Nanobody variants against the UPF0147 protein DRN81_01640

How does a binder grip a helical surface where small nonpolar patches lie among many charged side chains? Covering the patches removes them from water, but burying a neighboring charge without a partner is costly. That was the problem posed by this site on the UPF0147 protein DRN81_01640 from Thermoproteota.

Target sequence: METEEKFKEELDRARQILIKIIRDTSVPRNIRRAATDALAALNEEKRTPGVRASTAISYLNEIINDINMPFSTRSQILMCIGVLEQVKD

Starting nanobody (VHH): QVQLVESGGGLVQPGGSLRLSCAASGRSSLSGTMNWVRQPPGKGLEWVSGIFDYENVPTYADSVEGRFTIIRDNDKKMVYLQMTSLKTEDTAVYYCAKGVYRSGRFSGDYEGQGTQVTVSS

Here is the predicted structure of the unmutated complex.
């Protein structure tokens, strides 16, 4: 079993949140790009889940205080960060 | 050894369309994140588009978004790049590759021989 199986639920939930942001064209482009980079980090199979999660969190933290962030999107990003903080290895 | 085979390139006028295909051969597969990258004449590799394994989420470079569509067909073991509204700056050798595009940089493991796309009047 891949190491991802241990944190599969957390990683999948984070992916689902990020995909919704990426697909929402009402979300500003820079924010959708950060979500795309975070999703790419979560899918980098050559790294451990904890490194993938911490890398994804760093992308989300870069834009969390963007003035153009929709309120619902900020809530989604904070939820995603909270889920990813549970992924420690 | 993983081997990817690109096809579908050709000569086309500006505004035209082409569909590129990427097939895995031998023991290789198109699982994971798959990408199209291109090399314009006299330039380095440029990432064009990717498709994540999870839910087949497509991503695109700004220069091609709205004009190109990446498609994965797992049953046929194919990845496609549907190109429309082609411009002369799209002229390049196109490769499909496994790998990751992140923070403006592509890091990939394998490439095929590529397929030439030439957009010229």
């Amino acid at each position: 079993m891949e190491t991802e199986e241990k944190f599969k639920e957390e990683l999948d939930r984070a992916r689902q949140i990020l995909i919704k942001i990426i697909r929402d064209t009402s979300v500003p482009r820079n924010i959708r790009r950060a979500a795309t980079d975070a999703l790419a980090a979560l899918n980098e199979e050559k790294r451990t889940p904890g490194v993938r999660a911490s890398t994804a969190i760093s992308y989300l933290n870069e834009i969390i205080n963007d003035i153009n962030m929709p309120f619902s999107t900020r809530s989604q990003i904070l939820m995603c960060i909270g889920v990813l903080e549970q992924v420690k290895d | 050894q993983v081997q990817l085979v690109e096809s579908g390139g050709g000569l086309v006028q500006p505004g035209g369309s082409l569909r590129l295909s990427c097939a895995a051969s031998g023991r290789s597969s198109l699982s994971g994140t798959m990408n199209w990258v291109r090399q314009p004449p006299g330039k380095g590799l440029e990432w064009v588009s990717g498709i994540f394994d999870y839910e087949n989420v497509p991503t695109y470079a700004d220069s091609v978004e709205g004009r190109f569509t990446i498609i994965r067909d797992n049953d046929k073991k194919m990845v496609y790049l549907q190109m429309t509204s082609l411009k002369t700056e799209d002229t390049a050798v196109y490769y499909c590759a496994k790998g990751v595009y992140r923070s403006g940089r592509f890091s990939g493991d394998y490439e095929g021989q590529g397929t030439q796309v030439t957009v010229s009047s």

All structures and binding outcomes here were computed, and none was measured. Numbering is sequential along each chain and follows no antibody scheme. Mutations always refer to the binder, and each candidate was compared with the baseline, the best design up to that point.

1. S103I, in the binder's CDR3 loop, made the predicted interaction suffer badly. Ser103 had hydrogen-bonded to target Tyr59 and formed a backbone hydrogen bond with target Asp37, but the mutant could not be placed reliably. Isoleucine branches right beside the main chain, which may have disturbed that backbone bond. Serine stayed.

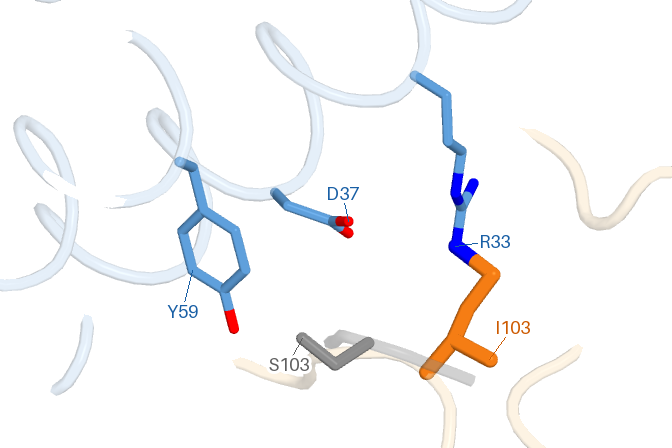
S103I, with the old side chain in gray, the new one in orange and target Arg33, Asp37 and Tyr59 in blue. The close-ups each come from a single predicted structure, whose polar contacts are dashed; the text counts only contacts that most of the models share.

2. For the binder carrying Y54H in CDR2, predicted association was favored over the baseline. Tyr54 had rested against target Asp12, Arg15, Gln16 and Ile19, whereas histidine kept only Arg15, so local contacts did not explain the gain. Changes elsewhere may have: binder Glu55 gained a backbone hydrogen bond with target Arg23, binder Val100 reached target Asn43, and target Arg33 traded a backbone hydrogen bond with binder Tyr60 for a salt bridge with binder Asp62. Y54H was carried forward.

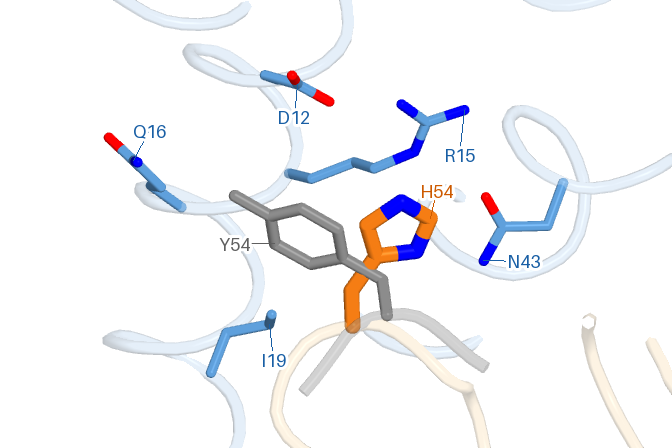
Y54H with target Asp12, Arg15, Gln16, Ile19 and Asn43.

3. G32E+F52T+V100I+S107N appeared highly detrimental to predicted binding, leaving no dependable bound arrangement. Binder Phe52 had covered target Leu39 and Ala40, and binder Val100 had met target Asn43 and Glu44, while binder Gly32 and Ser107 only grazed target Glu45 and Glu44, respectively. Losing the ring or adding an acid near Glu45 could have hurt, but the effects were not separable. None was kept.

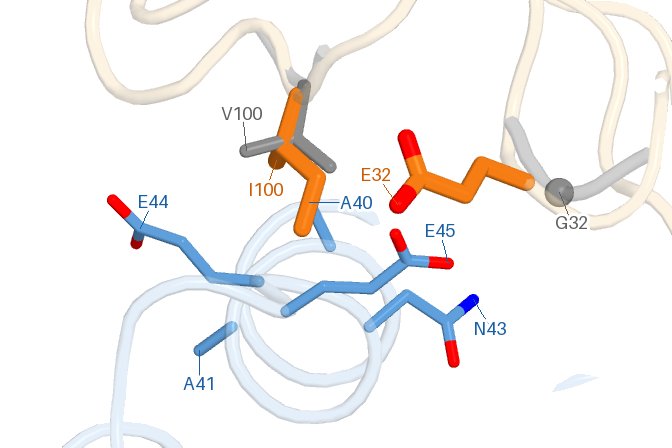
V100I and G32E laid onto the earlier pose, with target Ala40, Asn43, Glu44 and Glu45.

4. With R102F in place in CDR3, the binder was predicted to underperform the baseline by a wide margin. Arg102 had stretched across target Asp37, Ala40, Ala41 and Tyr59, with a salt bridge to Glu44 and a hydrogen bond to Tyr59. The mutant gave no trustworthy complex, perhaps because a broad, rigid ring fitted poorly where a flexible chain had lain. Arginine remained.

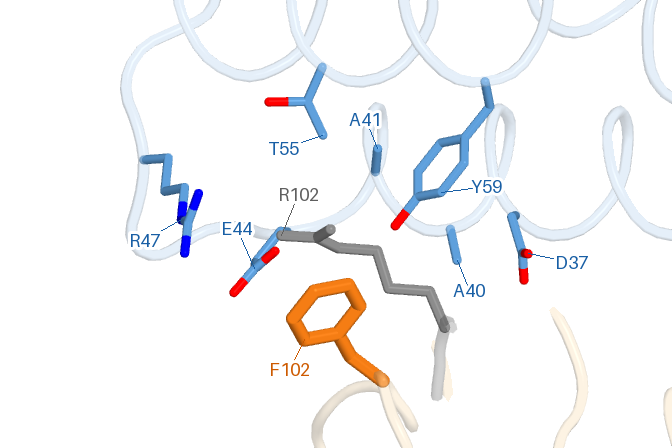
R102F superposed on the earlier pose, with target Asp37, Ala40, Ala41, Glu44 and Tyr59.

5. The modelled interaction between the target and the V100S variant was essentially unaffected. This CDR3 residue exchanged its packing against target Asn43 and Glu44 for a hydrogen bond to Glu44, and binder Phe52 picked up target Thr36. That polar edge seemed to accept either small side chain. The baseline kept valine.

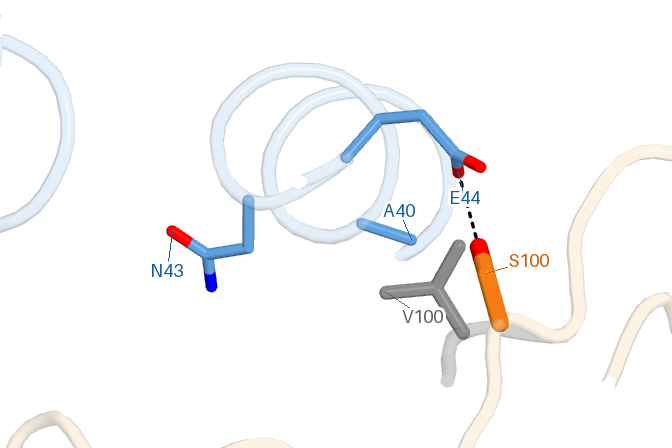
V100S with target Ala40, Asn43 and Glu44.

6. For the binder carrying F52L in CDR2, predicted association was strongly disfavored relative to the baseline. The ring had sat against target Leu39 and Ala40, and without it no reliable binding mode emerged. Leucine is also hydrophobic, which suggested that the ring's size or flat face mattered. The mutation was dropped.

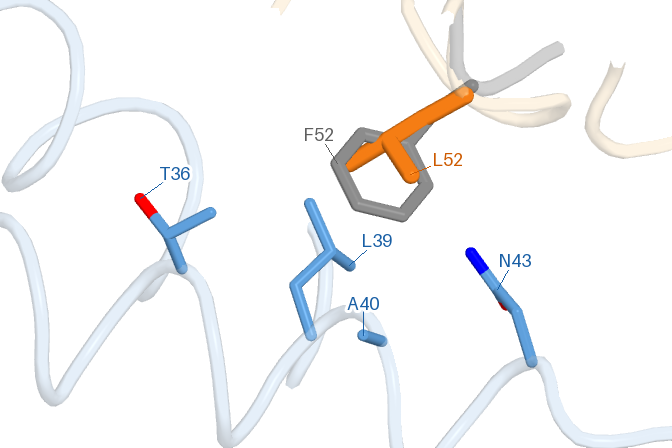
F52L laid onto the earlier pose, with target Thr36, Leu39, Ala40 and Asn43.

7. Y101A, in CDR3, appeared inconsequential for predicted binding. Tyr101 had only brushed target Ala40, and alanine made similarly faint contact with target Asp37 and Ala40. Meanwhile, Asp37 gained a hydrogen bond from binder Ser103 and lost its packing with binder Arg102. The ring probably contributed little to the interface, and the baseline stood.

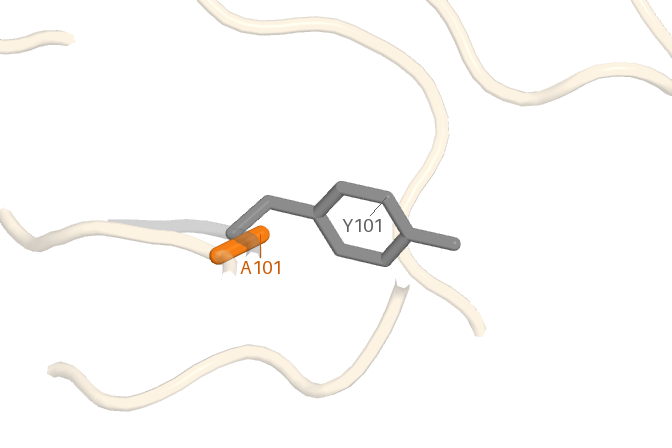
Y101A, with no target residue near enough to be drawn.

8. With F52V in place, the binder fell far below the baseline in predicted binding. No credible complex formed to replace the one in which Phe52 covered target Leu39 and Ala40. Valine is shorter even than leucine and presumably could not span that patch, so phenylalanine stayed.

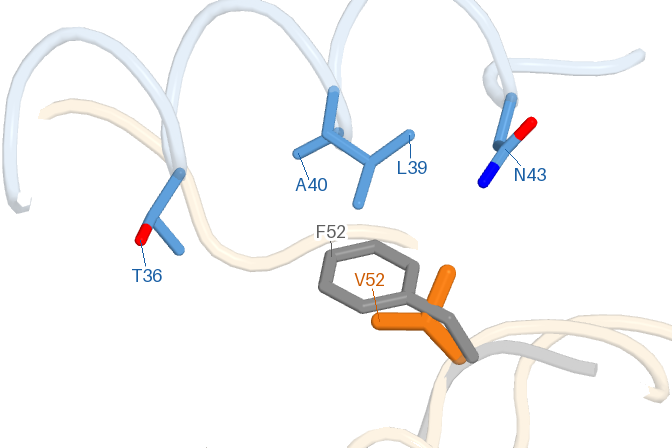
F52V superposed on the earlier pose, with target Thr36, Leu39, Ala40 and Asn43.

9. The computed interaction between the target and the H54L variant suffered severely. His54 had leaned against target Arg15, while the leucine mutant's placement was too uncertain to interpret. A flat ring with a polar group may suit the surroundings of that arginine better than a branched hydrocarbon does. Histidine was retained.

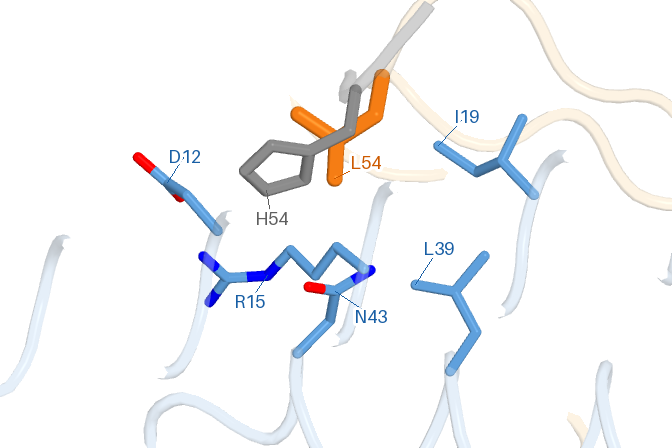
H54L with target Asp12, Arg15, Ile19, Leu39 and Asn43.

10. For the binder carrying S103R, predicted association was favored over the baseline. Arginine preserved the backbone hydrogen bond with target Asp37 and the contact with target Tyr59, and added packing against Asp37 and salt bridges to target Asp37 and Glu62. Binder Phe52 also reached target Thr36. A long, positive side chain plausibly complemented these acids, and S103R joined the baseline.

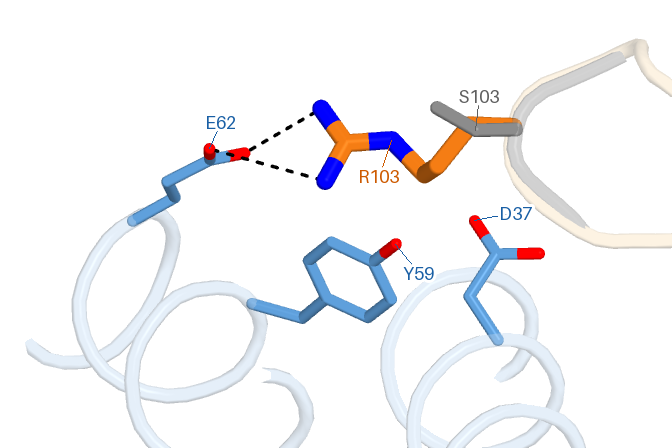
S103R with target Asp37, Tyr59 and Glu62.

11. H54Y+E55M+V57F+R102I appeared beneficial to predicted binding. In CDR2, Tyr54 again spanned target Asp12, Arg15, Gln16 and Ile19, and Phe57 extended valine's contact with target Ile19 to Ile22, Arg23 and Leu39. Binder Met55 only skimmed target Ile19 and Arg23, giving up the salt bridge and backbone hydrogen bond to the latter. Binder Ile102 kept arginine's packing partners but lost its polar bonds and its proximity to the like charge of target Arg47. Elsewhere, binder Phe52 swapped target Thr36 for Asn43, and binder Asp53 came near target Glu45, another acid. Broader nonpolar coverage may have outweighed the lost bonds, though no single mutation could be credited. All four were carried forward.

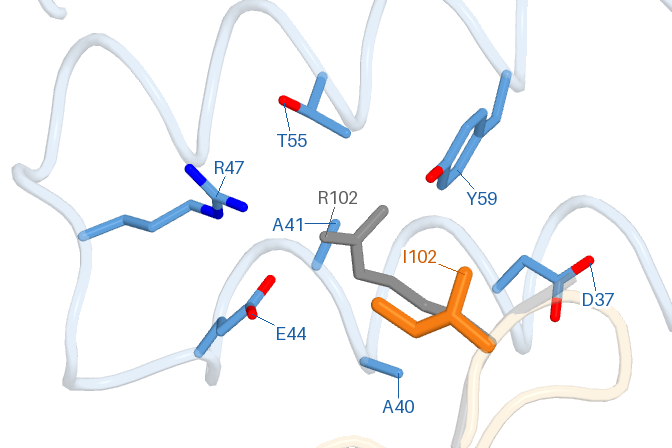
R102I with target Asp37, Ala40, Ala41, Glu44, Arg47 and Tyr59.

12. With F52H+F57R+V100H+I102F in place, the binder was predicted to underperform the baseline greatly, and its position became uncertain. The replaced residues had covered a stretch of the target running from Ile19 and Ile22 through Leu39 and Ala40 to Tyr59. Polar groups on nonpolar surface were a likely liability, as was phenylalanine at 102 given candidate 4, but blame could not be divided. The set was discarded.

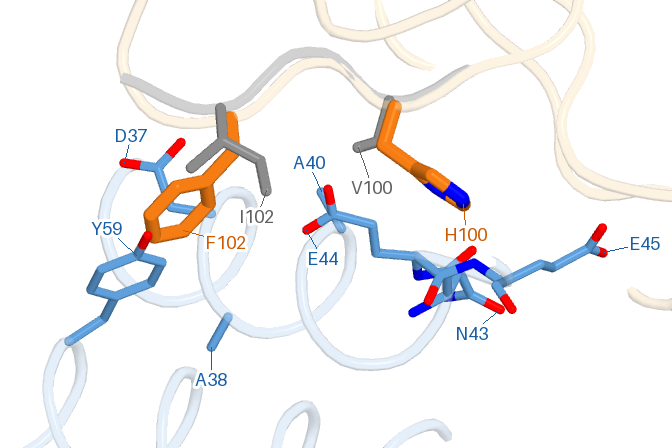
I102F and V100H laid onto the earlier pose, with target Asp37, Ala40, Asn43, Glu44 and Tyr59.

13. The predicted interaction between the target and the R103P variant suffered heavily. Arg103 had supplied a backbone hydrogen bond with target Asp37, packing against Asp37 and Tyr59, and a salt bridge to target Glu62; the mutant had no dependable placement. Proline lacks a backbone NH and restricts loop shape, either of which could have disrupted that arrangement. Arginine stayed.

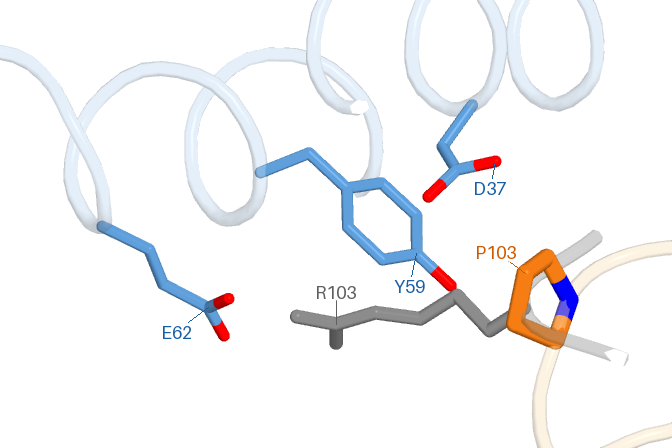
R103P with target Asp37, Tyr59 and Glu62.

14. For the binder carrying Y54R+F57I+V100I+Y101R, modelled association was strongly disfavored relative to the baseline, with no reliable complex. The set removed the rings at binder positions 54 and 57, both bordering target Ile19, and put a positive charge where target Arg15 had been a neighbor. Those seemed likelier causes than positions 100 and 101, which had tolerated other substitutions, but nothing was isolated. The baseline was unchanged.

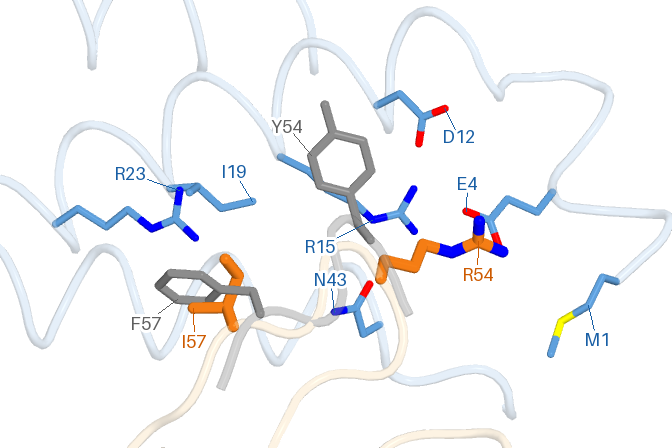
Y54R and F57I with target Asp12, Arg15, Ile19 and Arg23.

15. I102R appeared to make little difference to predicted binding. Arginine covered target Asp37, Ala40, Ala41 and Tyr59 as isoleucine had, and restored the Glu44 salt bridge and Tyr59 hydrogen bond. Repulsion from target Arg47 and the cost of shedding water may have offset those bonds. Isoleucine stayed, though this reversal suggested that the gain in candidate 11 lay among the other mutations.

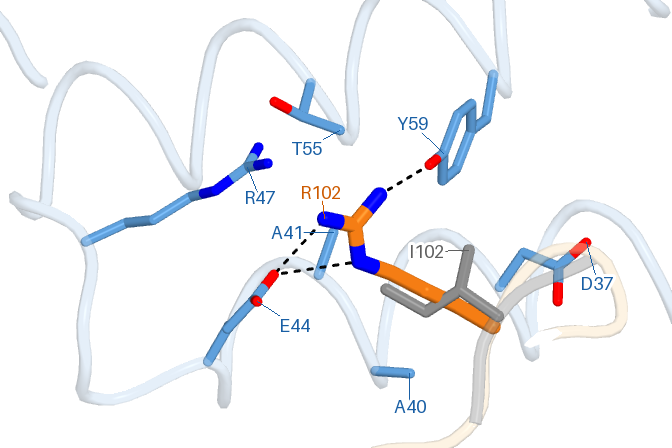
I102R with target Asp37, Ala40, Ala41, Glu44, Arg47 and Tyr59.

16. With Y54I in place, the binder was predicted to underperform the baseline. Isoleucine held on to target Arg15, Gln16 and Ile19 but no longer reached Asp12. Binder Arg103 also lost its packing against target Asp37, and separating binder Asp53 from target Glu45 evidently did not compensate. As in candidate 9, a polar ring seemed preferable to an aliphatic chain, and tyrosine remained.

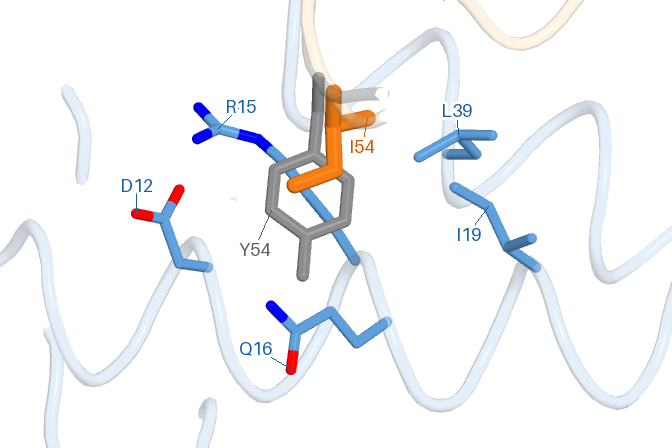
Y54I with target Asp12, Arg15, Gln16, Ile19 and Leu39.

17. The computed interaction between the target and the R103L variant suffered. Leucine retained the backbone hydrogen bond with target Asp37 and the packing against Asp37 and Tyr59, leaving the lost salt bridge to target Glu62 as the likely cause. Leucine branches farther from the backbone than isoleucine, perhaps explaining why it could be placed when candidate 1 could not. It was not kept.

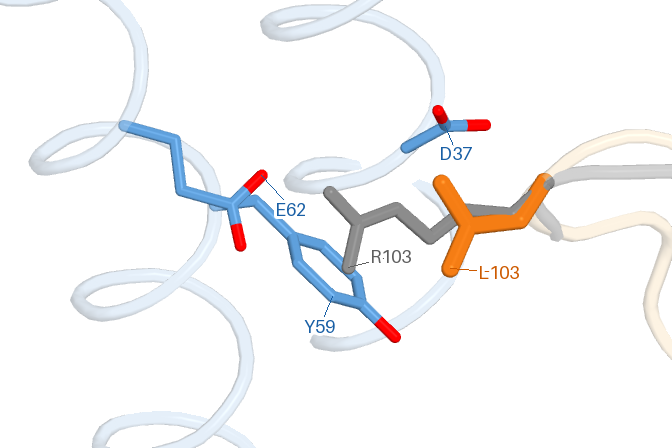
R103L with target Asp37, Tyr59 and Glu62.

18. For the binder carrying R103M, predicted association was disfavored relative to the baseline. Methionine made the same contacts as leucine and likewise could not pair with target Glu62. Since a long, flexible chain was not enough, arginine's advantage probably came from its charge. The baseline stood.

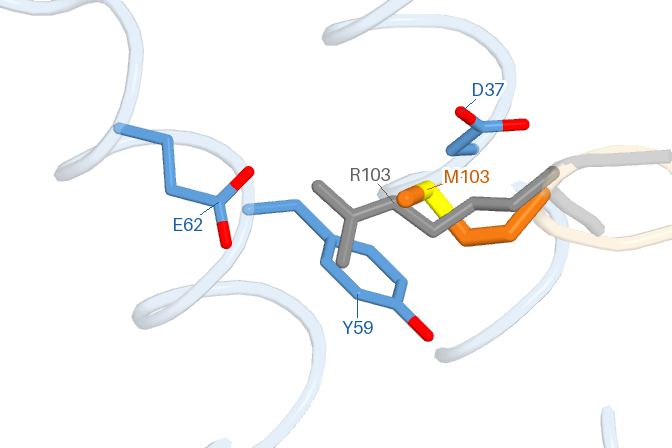
R103M with target Asp37, Tyr59 and Glu62.

19. F52N appeared severely detrimental to predicted binding. Phenylalanine had pressed against target Leu39, Ala40 and Asn43, whereas asparagine lost Ala40 and scarcely reached the others. A small amide presumably left the nonpolar patch poorly covered, and the mutation was rejected.

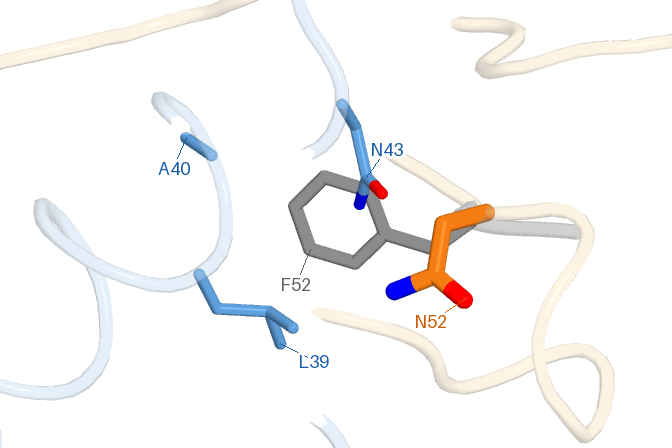
F52N with target Leu39, Ala40 and Asn43.

The best design overall was candidate 11, which differed from the start by E55M+V57F+R102I+S103R, position 54 having returned to tyrosine. Its predicted binding was far better than that of the start, and its interface was modelled with confidence.

Final sequence: QVQLVESGGGLVQPGGSLRLSCAASGRSSLSGTMNWVRQPPGKGLEWVSGIFDYMNFPTYADSVEGRFTIIRDNDKKMVYLQMTSLKTEDTAVYYCAKGVYIRGRFSGDYEGQGTQVTVSS

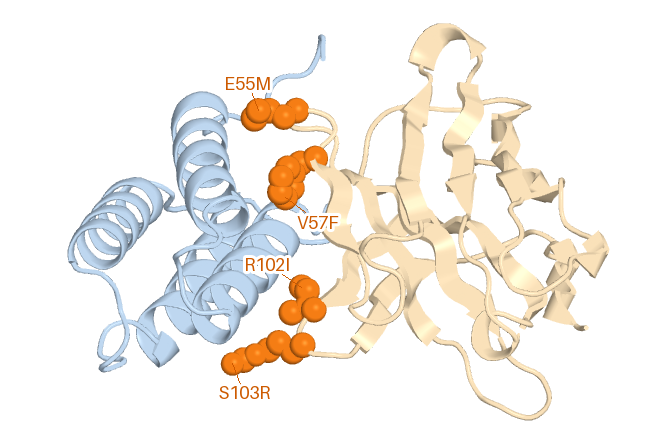
The whole final complex, with the target in pale blue, the binder in pale orange and the side chains that differ from the start as orange spheres.

The predictions favored aromatic coverage from the binder's CDR2. Phe52, over target Leu39, Ala40 and Asn43, tolerated none of the replacements tried. Binder position 54, beside target Arg15, preferred a polar ring: histidine beat tyrosine in the only direct comparison, and tyrosine returned only as part of a set. Binder Phe57 covered target Ile19, Ile22, Arg23 and Leu39, although its contribution was never tested alone.

In CDR3, the predictions favored arginine at 103, with a backbone hydrogen bond to target Asp37 and a salt bridge to target Glu62. Binder position 102 accepted isoleucine or arginine over target Ala40 and Ala41, position 100 accepted valine or serine, and position 101 did not need its ring. In the framework, binder Asp62 paired with target Arg29 and Arg33 but was never varied. The choices to avoid, by these predictions, were smaller side chains at 52, aliphatic ones at 54, phenylalanine at 102 and uncharged residues at 103, especially isoleucine and proline.